Scientist: The target is a CBS domain-containing protein from Nitrospinaceae.

Target sequence: MFEKLKAIKVSTVMTQPVVCSSADTSARDILEKLNSSGFSGMPICEENIVLGIVSEKDIMQLLLQGKSLSSTFASEFMTRDVITADQNCYMLSVVKSFIDNQILRLPITDQGKLVGIITRHDLLKFILDATPEFSLVP

Starting minibinder: SRIRRILKNVKDMIKAAIAEEPTEEAEELLAEVEELMERLENGESEEELLDQVIDAIMKLIVLMDEQEERRRRSQ

Predicted complex (target, then binder):
């Protein structure tokens, strides 16, 4: 059942290239990037080193707190304990990481430098293709 | 619908896992999937439920992998 999950490396599934913003980017500018790209979150990085992650939910929380999006910057509200995975990790390990850490997206690194990202929707697509029991094909 | 078919298969697989080895996690997952199926029957869109369907599938994969590991160790 799970042979492909145990055999396929995340590097063959992940989204490349990955878009990130600097820690100095305002919440307003990040929201604009998310809206224009259709993503619900993105990594915050410096010289390809992941410093954090921000999401639409994080920005919504700022609004609920009455904060100005144009004067609140990623360094102030980003999630800093970022879970990442090496590009040579197998997909089963990636699935376990999503569940164990309750994450929506996982930056992928090569020797500590950001090279890709995988989302829960990317995982669903891979799982459905790899697990015929869940076939979506009519 | 494709989501309805997936949830049916996921439910059946959870039930088989419970029959082999009942655990609190498996029972909770079954309840989650049954709730999702009820929401779909009550007219919620598949798009609104998609994230929770993804979660259920991932939890099933982890549950089955852990059950397989325990099976190997007892043999």
């Amino acid at each position: 059942m799970f042979e492909k999950l145990k055999a396929i490396k995340v590097s063959t599934v992940m989204t490349q290239p990955v878009v990130c913003s600097s820690a100095d980017t305002s919440a307003r500018d990040i929201l604009e990037k998310l809206n224009s790209s259709g993503f619900s979150g993105m990594p915050i990085c410096e010289e390809n080193i992941v410093l954090g992650i921000v999401s639409e939910k994080d920005i919504m929380q700022l609004l609920l707190q009455g904060k100005s999006l144009s004067s609140t910057f990623a360094s102030e509200f980003m999630t800093r304990d970022v879970i990442t995975a090496d590009q040579n990790c197998y997909m089963l390990s990636v699935v376990k990481s999503f569940i164990d850490n309750q994450i929506l997206r996982l930056p992928i690194t090569d020797q500590g430098k950001l090279v890709g990202i995988i989302t829960r929707h990317d995982l669903l697509k891979f799982i459905l293709d790899a697990t015929p029991e869940f076939s979506l094909v009519p | 619908s494709r989501i309805r078919r997936i949830l049916k298969n996921v439910k059946d697989m959870i039930k088989a896992a419970i029959a082999e080895e009942p655990t609190e996690e498996a029972e909770e997952l079954l309840a989650e999937v049954e709730e999702l199926m009820e929401r779909l029957e009550n007219g919620e869109s598949e798009e609104e439920l998609l994230d929770q369907v993804i979660d259920a599938i991932m939890k099933l994969i982890v549950l089955m992998d852990e059950q397989e590991e325990r099976r190997r160790r007892s043999q």

All structures and binding outcomes here are predicted rather than measured.

What happens when the binder takes Arg5Asn, Met37Glu and Ile61Val?

Colleague: Predicted binding is essentially unchanged, so the starting design remains the baseline. On binder helix 3, the shorter Val61 still sits against the target's Phe2, Leu5 and Ile127. Position 5 on helix 1 only grazes the target either way, and position 37 on helix 2 makes no lasting contact.

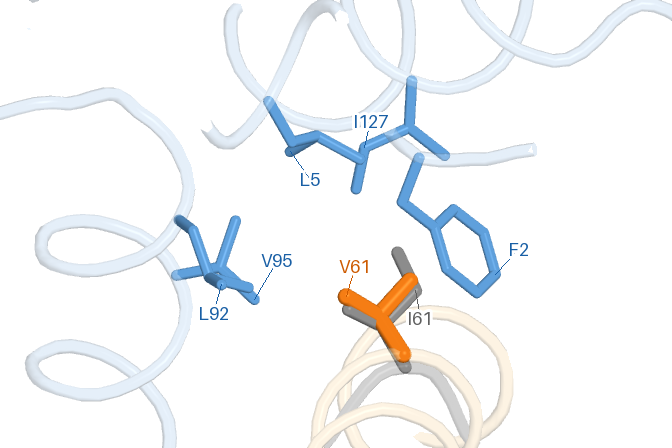
Ile61Val near target Phe2, Leu5 and Ile127, with the old side chain in gray, the new one in orange and target residues in blue. Here and below, any dashes link polar atoms that lie close in one sampled model; the description keeps to bonds found in a majority of the models.

Scientist: How about Asp51Ala, Ile54Val and Lys59Val, all on helix 3?

Colleague: This trial performs about the same in silico, and the baseline stays. Position 51 hydrogen-bonds to target Arg120 through its backbone, which alanine can also do. Val54 loses its packing against Arg120 but keeps target Leu124, while position 59 just brushes target Ile99 before and after.

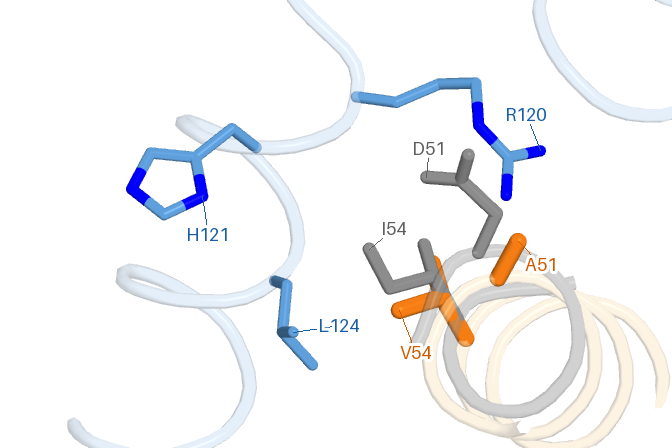
Ile54Val and Asp51Ala beside target Arg120, His121 and Leu124.

Scientist: What does Val62Trp do on the same helix?

Colleague: Predicted binding is weaker, so valine stays. Tryptophan keeps the contact with target Lys96 and adds Leu92, but binder Asp65 loses its salt bridge to Lys96. The bulky ring may disturb that charge pair, costing more than the added packing returns.

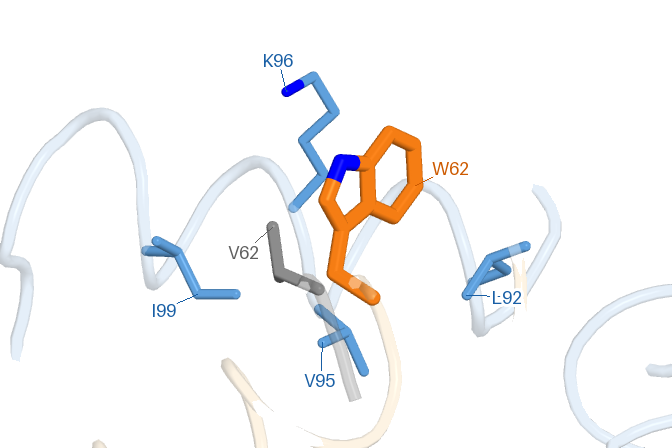
Val62Trp with target Leu92, Val95, Lys96 and Ile99.

Scientist: And Asn9Ser together with Glu69Gln?

Colleague: The pair outperforms the baseline in silico and is carried forward. On helix 1, Ser9 keeps asparagine's hydrogen bond to the backbone of target Glu133 and also rests against Phe134. On helix 3, Gln69 grazes target Lys96, where glutamate had no stable contact. Meanwhile, binder Ile57 and Val62 lose their packing on target Phe134 and Lys96, respectively. The smaller serine may fit better beside the ring, but neither mutation is tested alone.

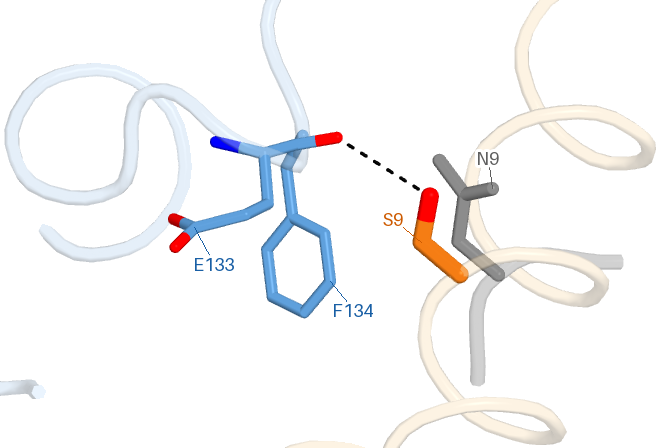
Asn9Ser next to target Glu133 and Phe134.

Scientist: What comes of Met64Ser on helix 3?

Colleague: Predicted affinity is higher, and this becomes the baseline. Methionine lay against target Met1 and Phe2. Serine keeps only Phe2, but binder Leu60 now meets that ring too. Removing a long side chain may let the helix settle better against the target's N-terminus.

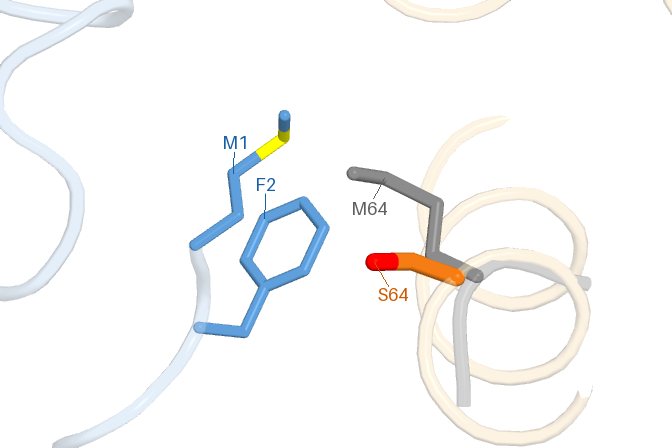
Met64Ser beside target Met1 and Phe2.

Scientist: How does the design fare with Lys59Met and Ile61Val?

Colleague: Predicted binding is stronger, so both join the baseline. Val61 keeps target Phe2, Leu5 and Val95 while giving up Ile127. Met59, like lysine, only skims target Ile99, although binder Val62 now packs against it. An uncharged side chain may suit that hydrophobic neighborhood, but the contacts do not settle the cause, and Ile61Val was earlier part of a neutral trial.

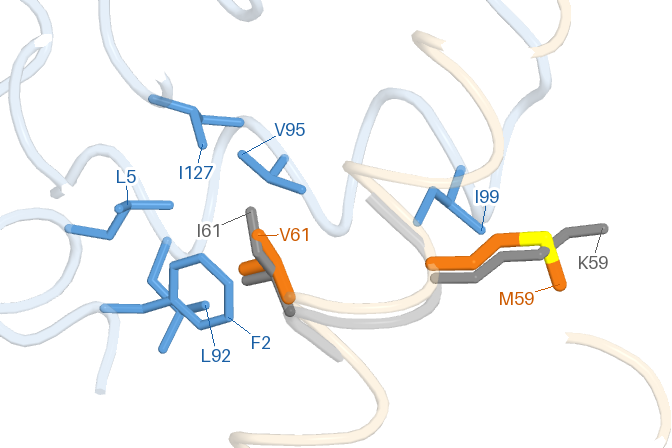
Ile61Val and Lys59Met with target Phe2, Leu5, Val95, Ile99 and Ile127.

Scientist: What about Val61Thr with Ser64Asp?

Colleague: Predicted affinity hardly moves, and neither is kept. Threonine, shaped like valine but more polar, retains target Phe2 and Leu5 and loses Val95. Asp64 reaches target Met1 as well as Phe2, and contact with target Ile99 passes from binder Val62 to Met59. The site seems to tolerate some polarity, though the mutations could offset each other.

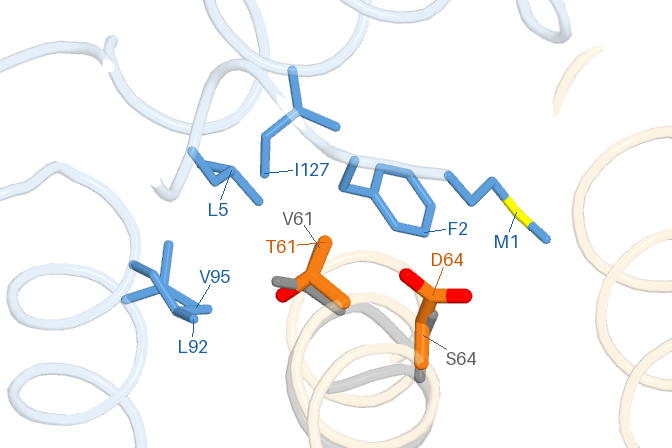
Val61Thr and Ser64Asp near target Met1, Phe2, Leu5 and Val95.

Scientist: Suppose the mutations are Arg2Val and Asp65Gln?

Colleague: That design underperforms in silico and is set aside. Val2 on helix 1 gains a contact with target Leu136 that arginine lacks in the baseline. On helix 3, Gln65 still leans on target Leu92, but a neutral amide cannot keep the salt bridge to Lys96. That bridge also disappeared with Val62Trp, which suggests it matters, although Arg2Val could share the blame.

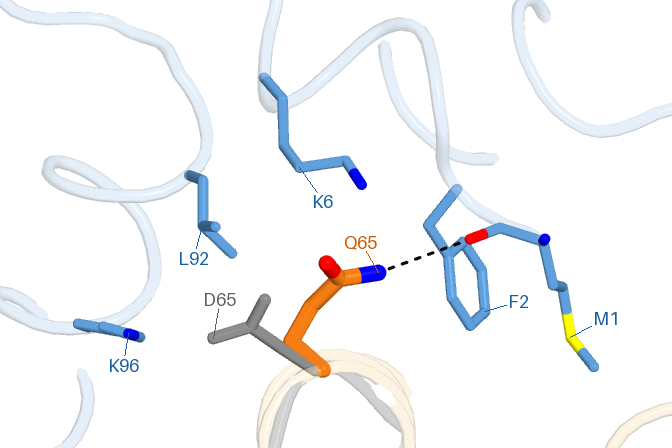
Asp65Gln with nearby target residues, including Leu92 and Lys96.

Scientist: What does Ser9Ala do alone?

Colleague: Predicted binding is about level, so the baseline keeps serine. Alanine has no hydroxyl and loses the hydrogen bond to the backbone of target Glu133, yet it still touches Phe134. That hydrogen bond appears dispensable.

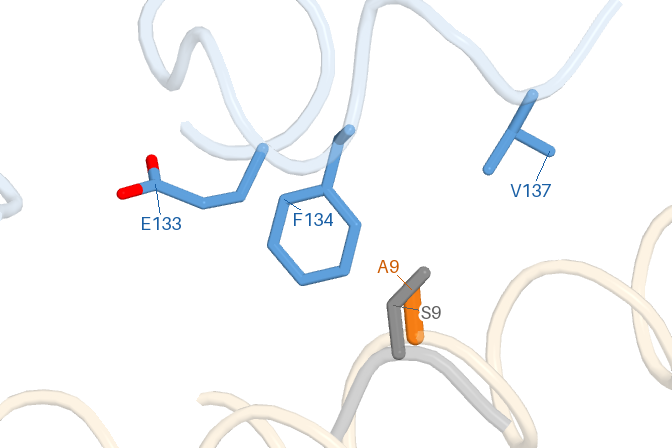
Ser9Ala beside target Glu133, Phe134 and Val137.

Scientist: And Arg5Gly combined with Ile57Gln?

Colleague: Predicted binding is far weaker, and both are dropped. The binder cannot be placed reliably on the target, so there are no new contacts to interpret. In the baseline, Ile57 on helix 3 lies against target Ile127, while Arg5 only brushes target Leu136. Glutamine would bring a polar group to a hydrophobic surface, and glycine could loosen helix 1. Either or both might be responsible.

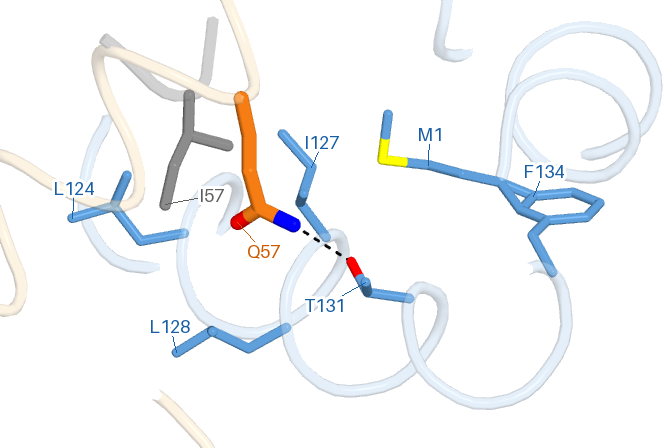
Ile57Gln with target Leu124, Ile127, Leu128 and Phe134.

Scientist: How do Leu50Asn and Val61Ala compare with the baseline?

Colleague: They underperform it by a wide margin in silico and are not kept. Leu50 on helix 3 rested on target His121, whereas asparagine merely grazes Leu124. Ala61 holds on to target Phe2 but no longer reaches Leu5 or Val95. Thinner hydrophobic packing at separate points along the helix is a plausible cause.

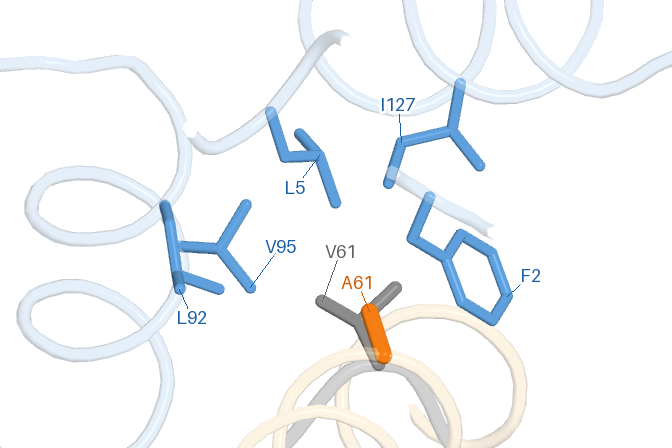
Val61Ala facing target Phe2, Leu5, Val95 and Ile127.

Scientist: What if Val61Ala comes with Leu60Glu?

Colleague: Predicted affinity is far lower, leaving the baseline as it is. No trustworthy bound arrangement emerges. Binder Leu60 and Val61 both met target Phe2, with Val61 also covering Leu5 and Val95, so adding a charge while removing bulk probably spoils that patch. Val61Ala is common to this trial and the previous one, which makes it suspect without isolating it.

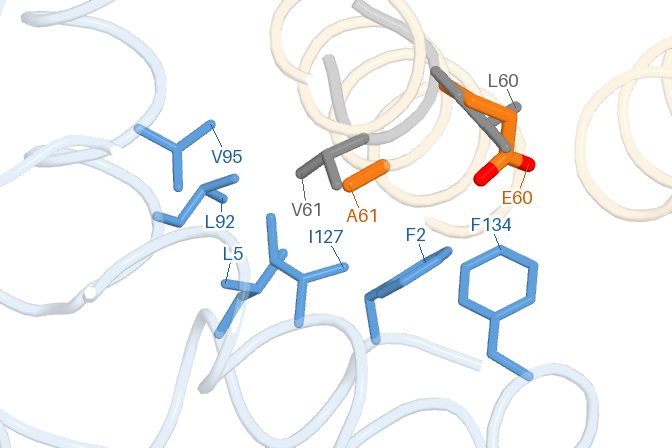
Val61Ala and Leu60Glu near target Phe2, Leu5, Val95 and Phe134.

Scientist: What is the result of Val10Ala, Asp12Arg and Met58Phe?

Colleague: Together they give stronger predicted binding and form the new baseline. On helix 3, Phe58 keeps methionine's contacts with target Val95, Phe98 and Ile99 and extends to Arg120, Leu123 and Ile127. Binder Ile57 also gains target Leu124 and Phe134, and binder Arg5 settles on Leu136. On helix 1, Ala10 largely withdraws from target Phe134, and Arg12 newly grazes Glu133. A broad, rigid ring filling the space between target helices is a likely explanation, though the mutations are not separated.

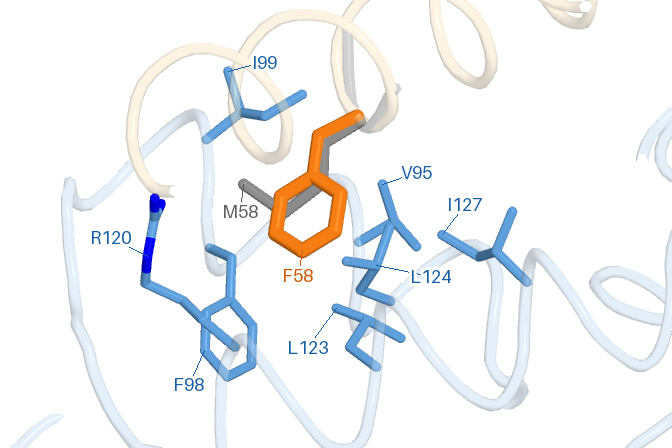
Met58Phe among target Val95, Phe98, Ile99, Arg120, Leu123 and Ile127.

Scientist: How about Arg5Asn, Phe58Ile and Val62Arg?

Colleague: Predicted affinity is lower, so none is carried forward. Ile58 reaches only target Val95 and Ile99, losing Phe98, Arg120, Leu123 and Ile127. Arg62 keeps target Ile99 and adds a salt bridge to Asp100, while Asn5 still meets Leu136. The new charge pair apparently fails to make up for the lost ring, which fits an important role for Phe58.

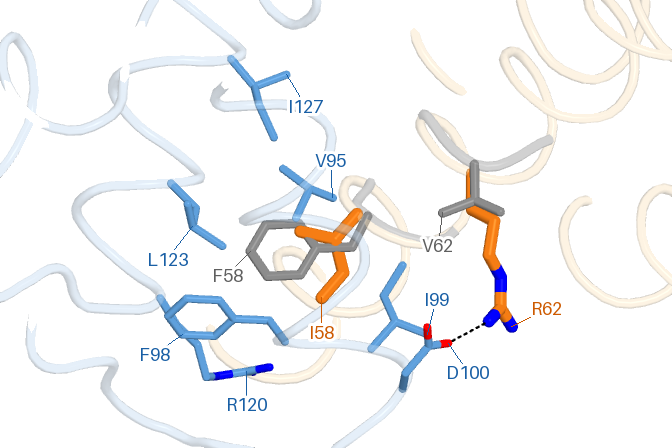
Phe58Ile and Val62Arg with target Val95, Phe98, Ile99, Asp100 and Arg120.

Scientist: What happens with Ser9Ala, Ala26Leu and Val53Thr?

Colleague: The design roughly ties in silico, and the baseline holds. Ala9 again loses the hydrogen bond to target Glu133 while keeping Phe134. Positions 26 on helix 2 and 53 on helix 3 have no persistent target contact in either form. Elsewhere, binder Val62 gains target Lys96 and binder Arg5 loses Leu136.

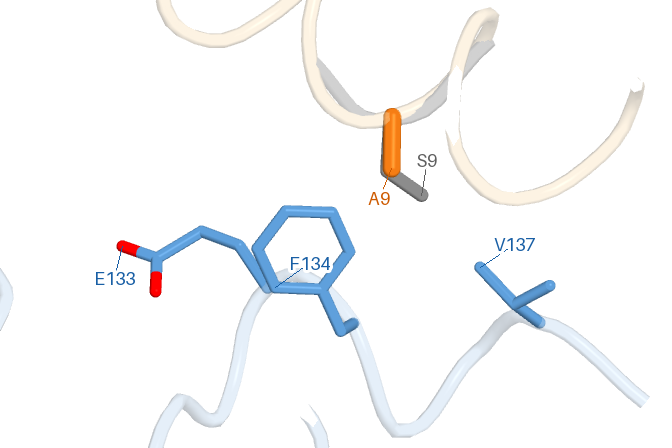
Ser9Ala with target Glu133, Phe134 and Val137.

Scientist: And Lys8Arg with Lys15Arg?

Colleague: Predicted binding is much the same, so the lysines stay. Both mutations preserve a positive charge on helix 1, at positions that do not consistently engage the target before or after.

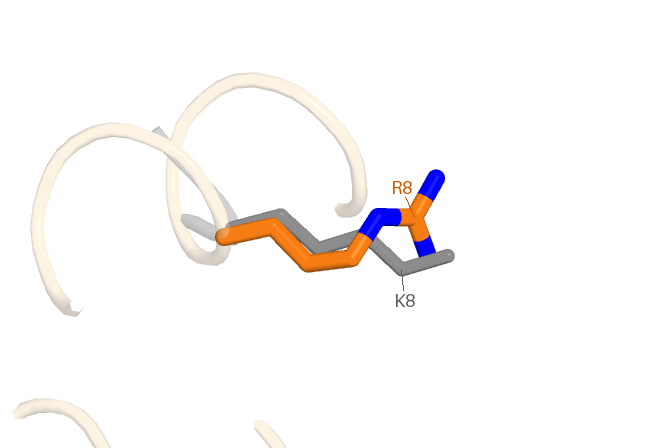
Lys8Arg, with no target residue near enough to be drawn.

Scientist: Which design is best overall?

Colleague: The baseline carrying Asn9Ser, Val10Ala, Asp12Arg, Met58Phe, Lys59Met, Ile61Val, Met64Ser and Glu69Gln. It far outperforms the starting design in silico, and its interface is predicted with confidence.

Final sequence: SRIRRILKSAKRMIKAAIAEEPTEEAEELLAEVEELMERLENGESEEELLDQVIDAIFMLVVLSDEQEQRRRRSQ

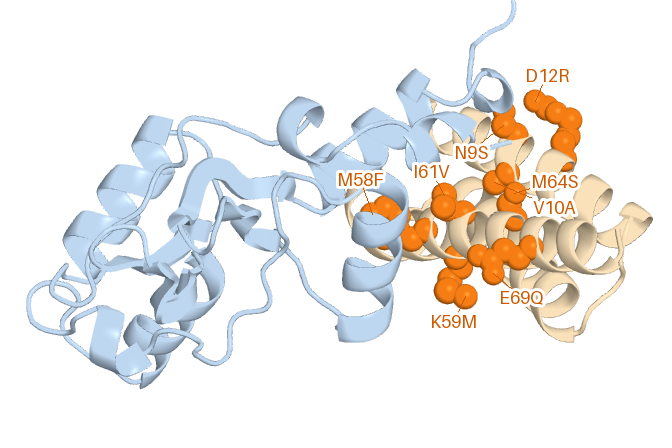
The final complex, with the target in pale blue, the binder in pale orange and side chains that differ from the start as orange spheres.

Scientist: So what does this target want from a binder?

Colleague: The predictions favor a continuous hydrophobic face on binder helix 3. At its center, an aromatic residue at 58 spans from target Val95, Phe98 and Ile99 to Leu123 and Ile127. Around it, the favored design has aliphatic residues at 50, 54, 57 and 60, and a branched side chain at 61 against target Phe2 and Leu5. Valine, isoleucine and threonine all appear acceptable at 61, while serine is preferred to methionine at 64.

Acidic residues flank that face, with binder Asp51 and Asp55 pairing with target Arg120, and binder Asp65 with target Lys96. The evidence is best for keeping Asp65. Helix 1 covers target Phe134 through Ile6, Met13 and a small residue at 9, either serine or alanine.

The predictions argue against tryptophan at 62. Judging from combined mutations, they also disfavor polar or charged residues at 50, 57 and 60, alanine at 61, isoleucine at 58, a neutral amide at 65 and possibly glycine within helix 1.